The starting design is a 66-residue minibinder that rests its first and third helices against a DUF2577 domain-containing protein from Bacillales.

Target: MNIFRETLTANLEEIVKINSYNTTILNVGPADIFVNFDETATVESLLIPPNMGRTFNFSDRLIKNVHVISDKETLVQIDGMR

Starting binder: QGPEEMTPAESLSYVQAQYRKAQEEGLSPAEKRMVLAVLRVMIRRGRGEEREQAQALEAKFRRKFV

Predicted structure:
């Protein structure tokens, strides 16, 4: 399992390959992030504020990629358990 | 259209599109050289925050794909 742990560059979408039914997305901060699954992330996508982690479990759908974007630099950590 | 003939908005859009492509399917060596050339022009012409953003883009692109 590989962990994606990087500071996002403002307005540059990262596409993180996870190939998993489960993913944990942690926004270390300091800015909001916007995430999507197998689709482009925009500011209308699911918001995760700083200092918040969320775990997503998909029972019958394999997620290939997590898309993440922010309008400012912010440190994120993303992993996927197969 | 060469890097010197692009507007700042066109240059940023191009780099963002190529960064997405690099992540989804990869870039050829020629494509990588073009992205770097566009970034160099953006850095040379940019001022203040615009230049800093271009430098951050270059650093990220080099680290990930070069």
């Amino acid at each position: 399992m590989n962990i994606f742990r990087e500071t996002l560059t403002a307005n540059l979408e990262e596409i993180v390959k996870i190939n998993s039914y489960n993913t944990t997305i942690l926004n270390v901060g300091p800015a909001d992030i916007f995430v999507n699954f197998d689709e482009t992330a925009t500011v209308e996508s699911l918001l995760i504020p700083p200092n918040m982690g969320r775990t997503f479990n998909f029972s019958d759908r394999l997620i290939k990629n997590v898309h993440v974007i922010s309008d400012k630099e912010t440190l994120v950590q993303i992993d996927g358990m197969r | 259209q060469g890097p010197e003939e692009m507007t700042p908005a066109e240059s940023l859009s191009y780099v963002q599109a190529q960064y997405r492509k690099a992540q989804e399917e990869g870039l050829s060596p020629a494509e990588k050289r073009m992205v770097l050339a566009v970034l160099r022009v953006m850095i040379r012409r940019g001022r203040g925050e615009e230049r800093e953003q271009a430098q951050a883009l270059e650093a990220k692109f080099r680290r990930k794909f070069v």

On binder helix 1, Gln16, Tyr19, Arg20, Gln23 and Glu24 follow the target from loop residue Asn11 to strand residue Ile15. On helix 3, Leu57 meets target Leu12, while Lys60, Arg63 and Lys64 face an acidic patch formed by target Glu6 and Glu14. All structures and binding effects here are computed, not measured. Every change is to the binder, and the best design so far serves as the parent sequence.

## Glutamate at 56, tyrosine at 60

If we swap in Ala56Glu and Lys60Tyr, does the binder hold on any differently? Yes, its predicted hold is far weaker. Ala56 only grazes target Thr9, but Lys60 hydrogen-bonds to target Thr9 and the Thr7 backbone and forms a salt bridge with Glu14. The variant has no reliable docked structure, so its contacts are unknown.

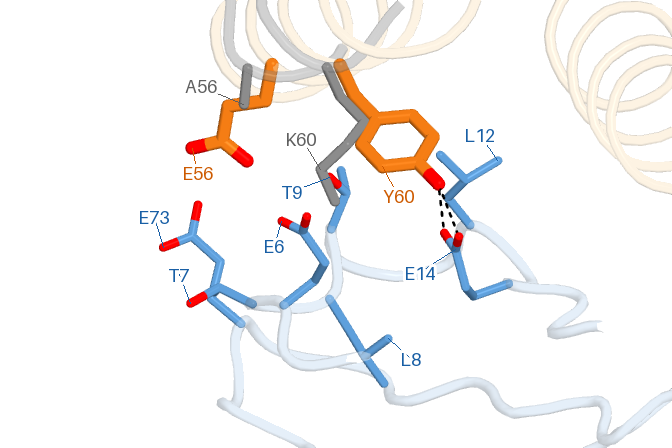
Lys60Tyr and Ala56Glu near target Thr7, Thr9 and Glu14, with old side chains gray, new ones orange and target residues blue. Throughout, dashed lines are the polar contacts of just the one model drawn; the text follows the consensus of the predictions, so the two can differ.

## Lysine at 23, arginine at 60

Does Gln23Lys with Lys60Arg enhance binding? No, predicted binding falls sharply. In the parent sequence, Gln23 hydrogen-bonds to the backbone of target Glu13 and Ile15. Arginine preserves the charge at 60, yet no dependable placement emerges to show which change matters.

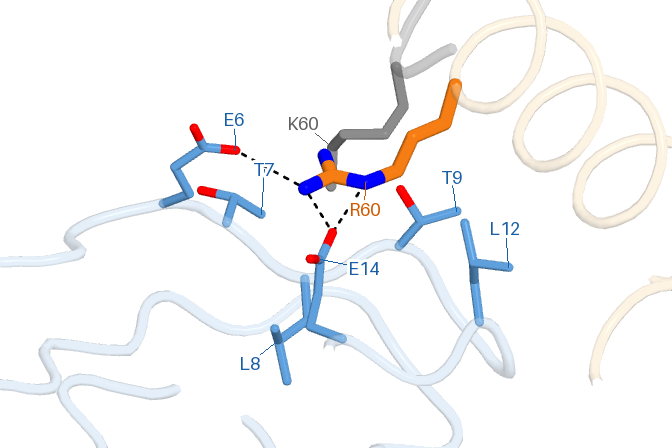
Lys60Arg near target Thr7, Thr9 and Glu14.

## Leucine at 23, proline at 63

Is Gln23Leu with Arg63Pro better, worse or equivalent? Much worse, by prediction, and its position on the target is uncertain. Leucine cannot make glutamine's side-chain hydrogen bonds. Proline cannot replace Arg63's salt bridge to target Glu6 and may distort helix 3.

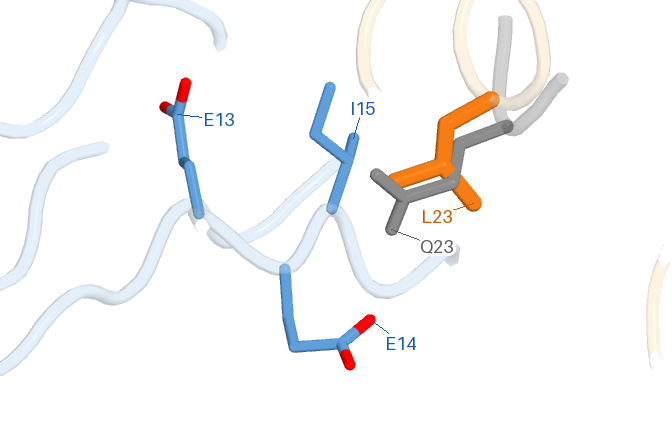
Gln23Leu beside target Glu13, Glu14 and Ile15.

## Leucine at 24, asparagine at 53

Do Glu24Leu and Gln53Asn alter the binder's hold? Yes, it is predicted to hold better. Leu24 lies against target Ile15 as glutamate did, and a hydrocarbon side chain plausibly suits that nonpolar neighbour better. On helix 3, Asn53 brushes target Thr9 and Ala10, where Gln53 had no lasting contact. Both changes enter the parent sequence.

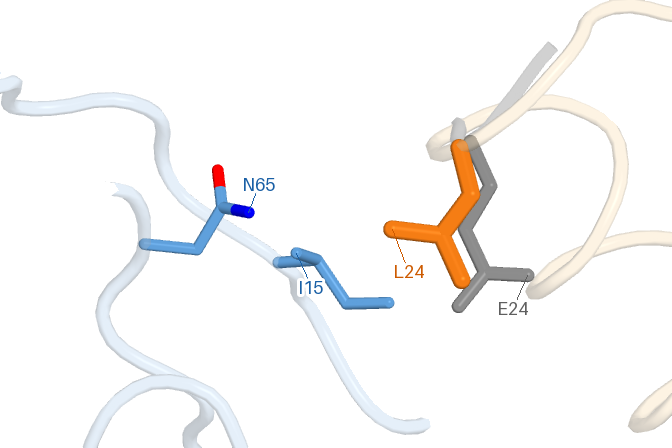
Glu24Leu near target Ile15 and Asn65.

## Lysine at 23, arginine at 64

Does Gln23Lys with Lys64Arg strengthen binding? No, computed binding is greatly reduced. Arg64 keeps the salt bridges to target Glu6 and Glu14. Lys23 pairs with target Glu14 and still bonds to the Ile15 backbone, but releases the Glu13 backbone. Charge pairing may be a poor substitute for glutamine's fit along the strand.

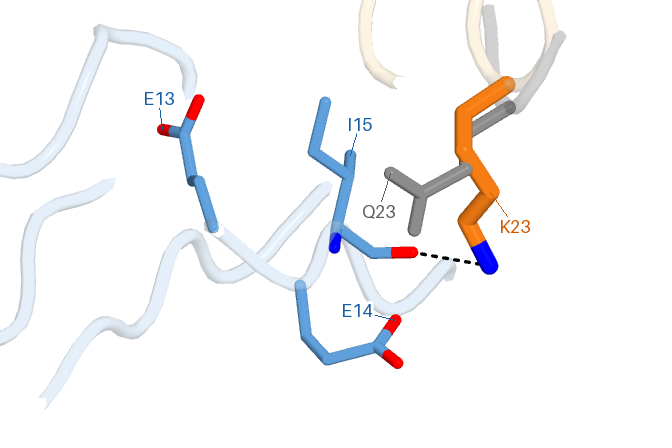
Gln23Lys beside target Glu13, Glu14 and Ile15.

## Asparagine at 23, isoleucine at 53

How does Gln23Asn with Asn53Ile compare? It is a far worse binder in the model. Asn23 touches target Ile15 but makes no backbone hydrogen bonds, probably because it is too short. Ile53 only skims target Thr9. Binder Lys60 trades its bond to target Thr9 for contacts with Glu6 and Leu12, and binder Lys64 loses its salt bridges.

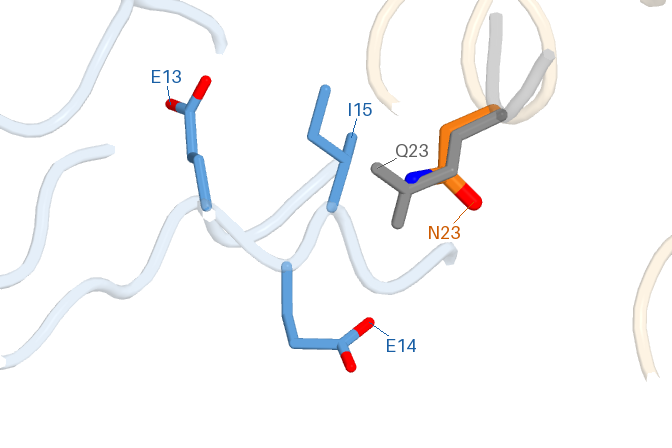
Gln23Asn beside target Glu13, Glu14 and Ile15.

## Threonine at 56, histidine at 60

With Ala56Thr and Lys60His, does the grip change? Yes, it is predicted to loosen greatly. Thr56, like alanine, hardly reaches target Thr9. His60 hydrogen-bonds to target Glu14 but gives up Thr7 and Thr9, suggesting that a ring fits poorly here. Binder Arg63 and Lys64 also let go of target Glu6.

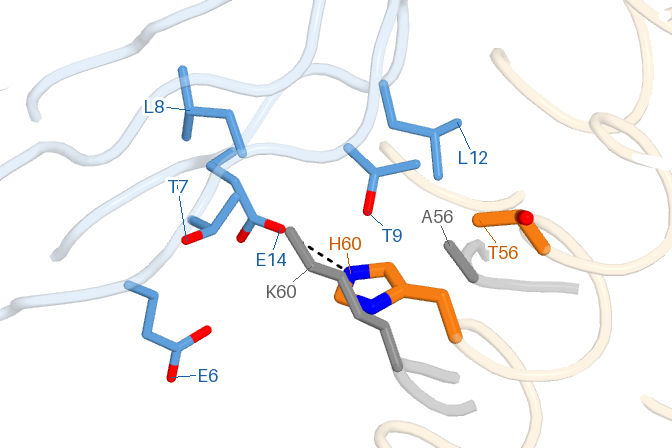
Lys60His and Ala56Thr near target Thr7, Thr9 and Glu14.

## Arginine at 13, isoleucine at 57

Does Ser13Arg with Leu57Ile enhance binding? Yes, predicted binding improves greatly. Neither serine nor arginine at 13 makes steady contact, and Ile57 meets target Leu12 as leucine did. The gain may be indirect: binder Asn53 now settles against target Ala10 and hydrogen-bonds to its backbone and to Asn11, although binder Arg20 releases target Thr40. We keep both changes.

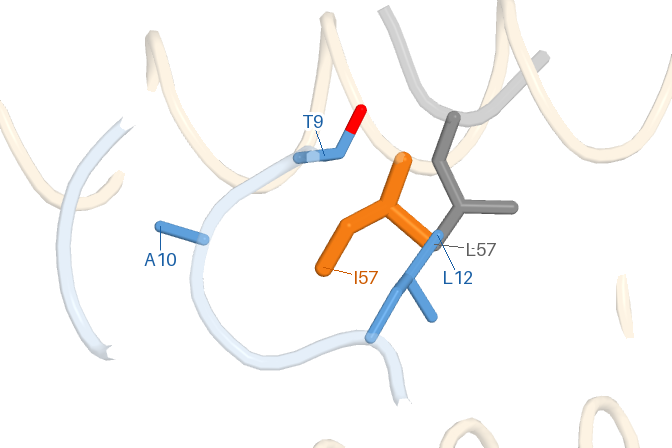
Leu57Ile near target Thr9, Ala10 and Leu12.

## Arginine at 16, phenylalanine at 24

Is Gln16Arg with Leu24Phe better, worse or equivalent? Worse, the prediction says. Arg16 keeps glutamine's bond to the target Asn11 backbone, and Phe24 reaches beyond target Ile15 to His67. However, binder Asn53 loses part of its hold on the target loop, so extra bulk on helix 1 may shift helix 3.

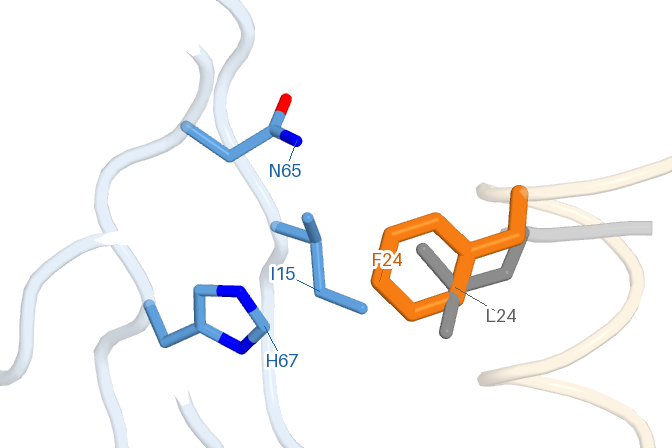
Leu24Phe near target Ile15, Asn65 and His67.

## Leucine at 57, methionine at 60

If we introduce Ile57Leu and Lys60Met, does the binder hold differently? Yes, its modelled hold is much poorer. Both new residues touch target Leu12, but methionine drops lysine's polar links to target Thr7, Thr9 and Glu14. Binder Asn53 also loses the loop contacts that arrived alongside Ile57, so either change could contribute.

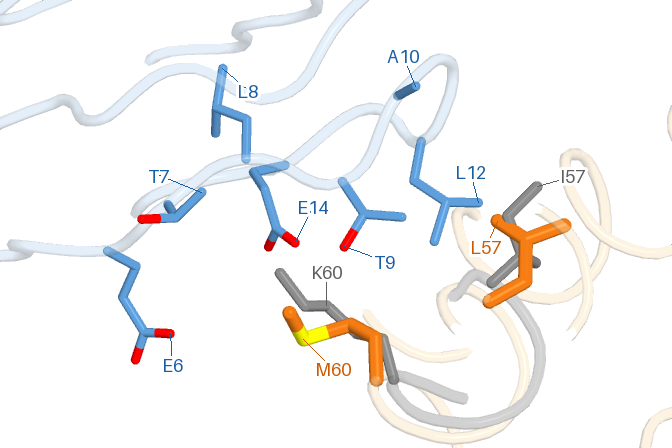
Lys60Met and Ile57Leu near target Thr7, Thr9, Leu12 and Glu14.

## Leucine at 16, tyrosine at 24

Does Gln16Leu with Leu24Tyr improve binding? No, it lowers predicted binding. Leu16 exchanges the bond to the target Asn11 backbone for packing against Leu12. Tyr24 keeps target Ile15 and hydrogen-bonds to His67, while binder Asn53 leaves target Ala10 and Asn11. As with phenylalanine, reaching His67 apparently fails to offset losses at the loop.

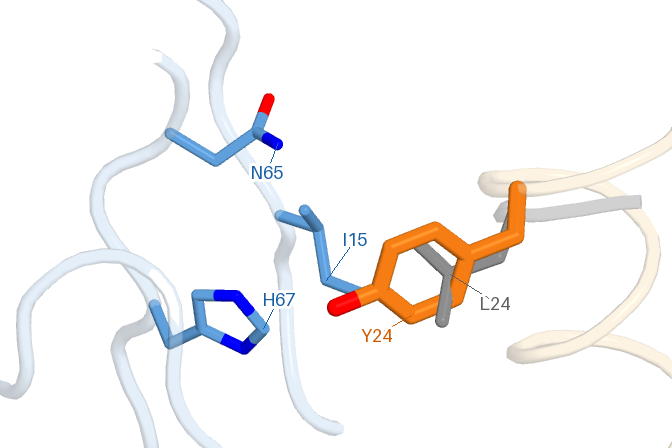
Leu24Tyr near target Ile15, Asn65 and His67.

## Valine at 57, glutamate at 60

Where does Ile57Val with Lys60Glu stand? It is predicted to be about equivalent. Val57 still touches target Leu12. Glu60 rests on target Thr9 and Leu12, but loses lysine's polar bonds and brings negative charge close to Glu6 and Glu14. The contacts do not explain this tolerance, which shows that positive charge at 60 is not essential here. The parent sequence stays.

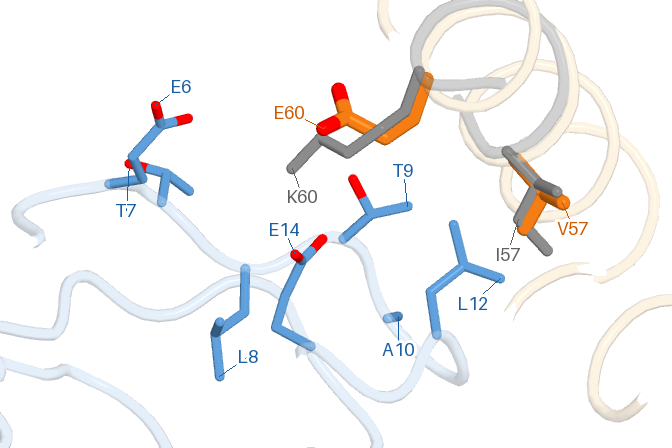
Lys60Glu and Ile57Val near target Glu6, Thr9, Leu12 and Glu14.

## Glutamate at 23, arginine at 53

Do Gln23Glu and Asn53Arg shift the binder's hold? Not really; the prediction is much as before. Glu23 loses the target Glu13 backbone bond and sits near the like-charged Glu14, but keeps the Ile15 bond. Arg53 still contacts target Ala10 and Asn11. Glutamate shares glutamine's length and shape, which may explain why it is tolerated. Neither change is kept.

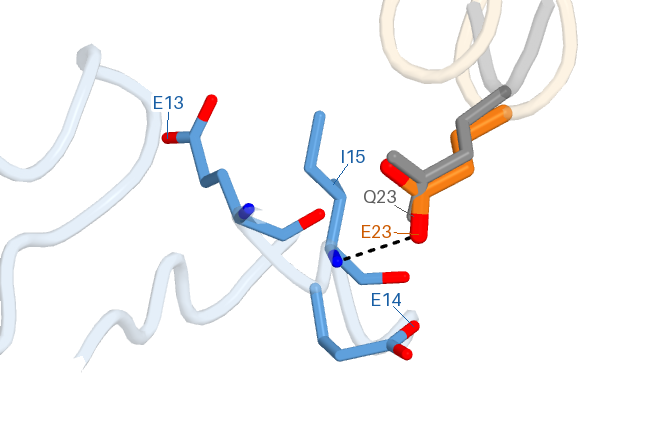
Gln23Glu beside target Glu13, Glu14 and Ile15.

## Asparagine at 23, threonine at 57

Does Gln23Asn with Ile57Thr enhance binding? No, expected binding drops steeply. Asn23 again misses the backbone of target Glu13 and Ile15, consistent with a need for reach. Thr57 keeps contact with target Leu12, but binder Asn53 comes away from the loop.

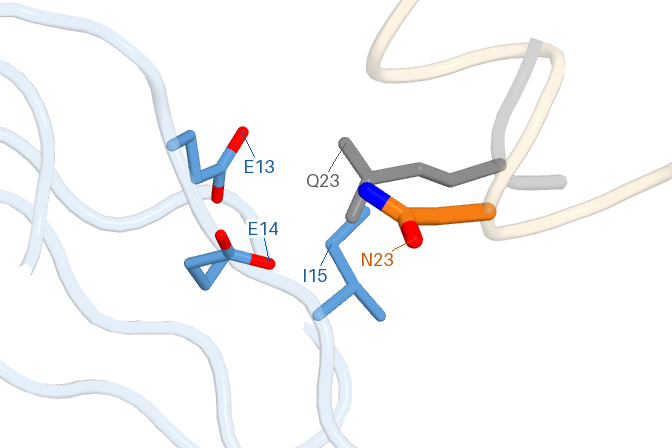
Gln23Asn near target Glu13, Glu14 and Ile15.

## Glycine at 12, glutamine at 64

Is Leu12Gly with Lys64Gln better, worse or equivalent? Roughly equivalent, as computed. Glycine removes binder Leu12's contact with target Asn11, and Gln64 only grazes target Glu14, without lysine's salt bridges. These contacts seem dispensable, though a new one between binder Ile57 and target Thr9 may compensate. The parent sequence is unchanged.

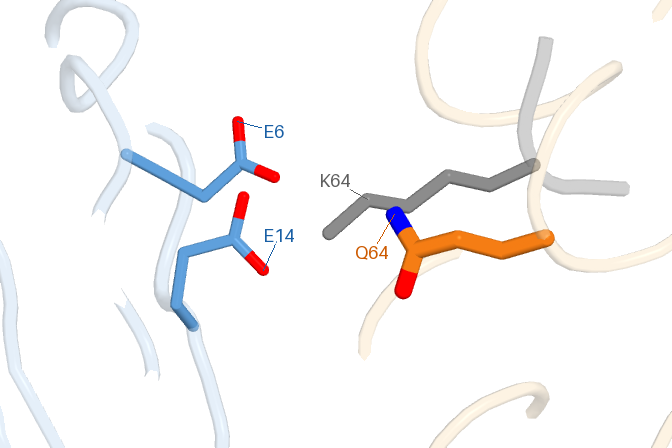
Lys64Gln near target Glu6 and Glu14.

## Serine at 7, glutamine at 57

If we swap in Thr7Ser and Ile57Gln, does the binder hold on differently? Yes, it is predicted to hold better. Binder position 7 lies in a loop, with no steady target contact before or after. Gln57 keeps isoleucine's packing against target Leu12, adds Thr9, and hydrogen-bonds to the Ala10 backbone as binder Asn53 gives up its loop hydrogen bonds. Combining packing with a backbone bond is a plausible source of the gain, though the changes are not tested apart. Both are kept.

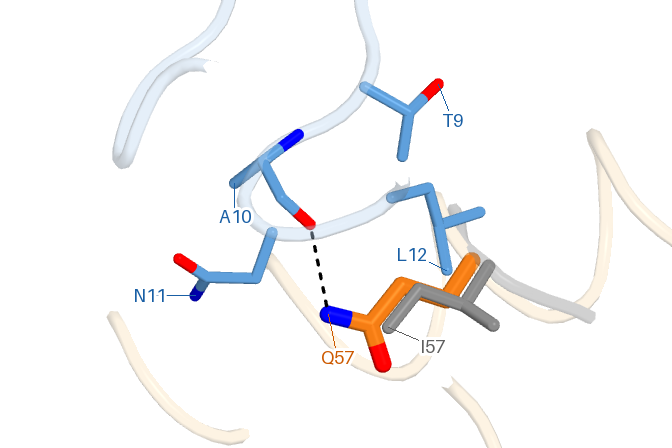
Ile57Gln beside target Thr9, Ala10, Asn11 and Leu12.

## What the target asks of a binder

The best design carries Thr7Ser, Ser13Arg, Glu24Leu, Gln53Asn and Leu57Gln. It is predicted to bind far better than the start, with a confidently modelled interface.

Final binder: QGPEEMSPAESLRYVQAQYRKAQLEGLSPAEKRMVLAVLRVMIRRGRGEERENAQAQEAKFRRKFV

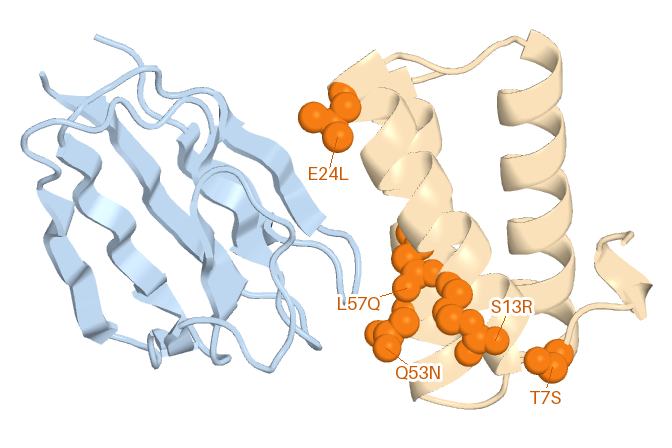
The final complex, with the target pale blue, the binder pale orange and side chains that differ from the start as orange spheres.

The predictions favor a binder that hydrogen-bonds to the target's exposed backbone and covers the nonpolar side chains beside it. On helix 1, that means Gln16 at target Asn11, Gln23 at Glu13 and Ile15, and a medium-sized hydrophobe, Leu24, against Ile15. Binder Tyr19 and Arg20, never varied, engage target Glu14 and Glu13 respectively.

On helix 3, they favor Asn53 and Gln57 along the target loop from Thr9 to Leu12, with Lys60 linking target Thr7, Thr9 and Glu14. Binder Glu49 also pairs with target Lys72, while the charge at 64 appears optional.

Because changes come in pairs, the cautions are inferences. The predictions disfavor asparagine, leucine or lysine at 23, aromatic rings at 24, and tyrosine, histidine, methionine or arginine at 60. Glutamate is tolerated at 23 and at 60, so fit appears to be a better guide than simply matching this acidic surface with positive charge.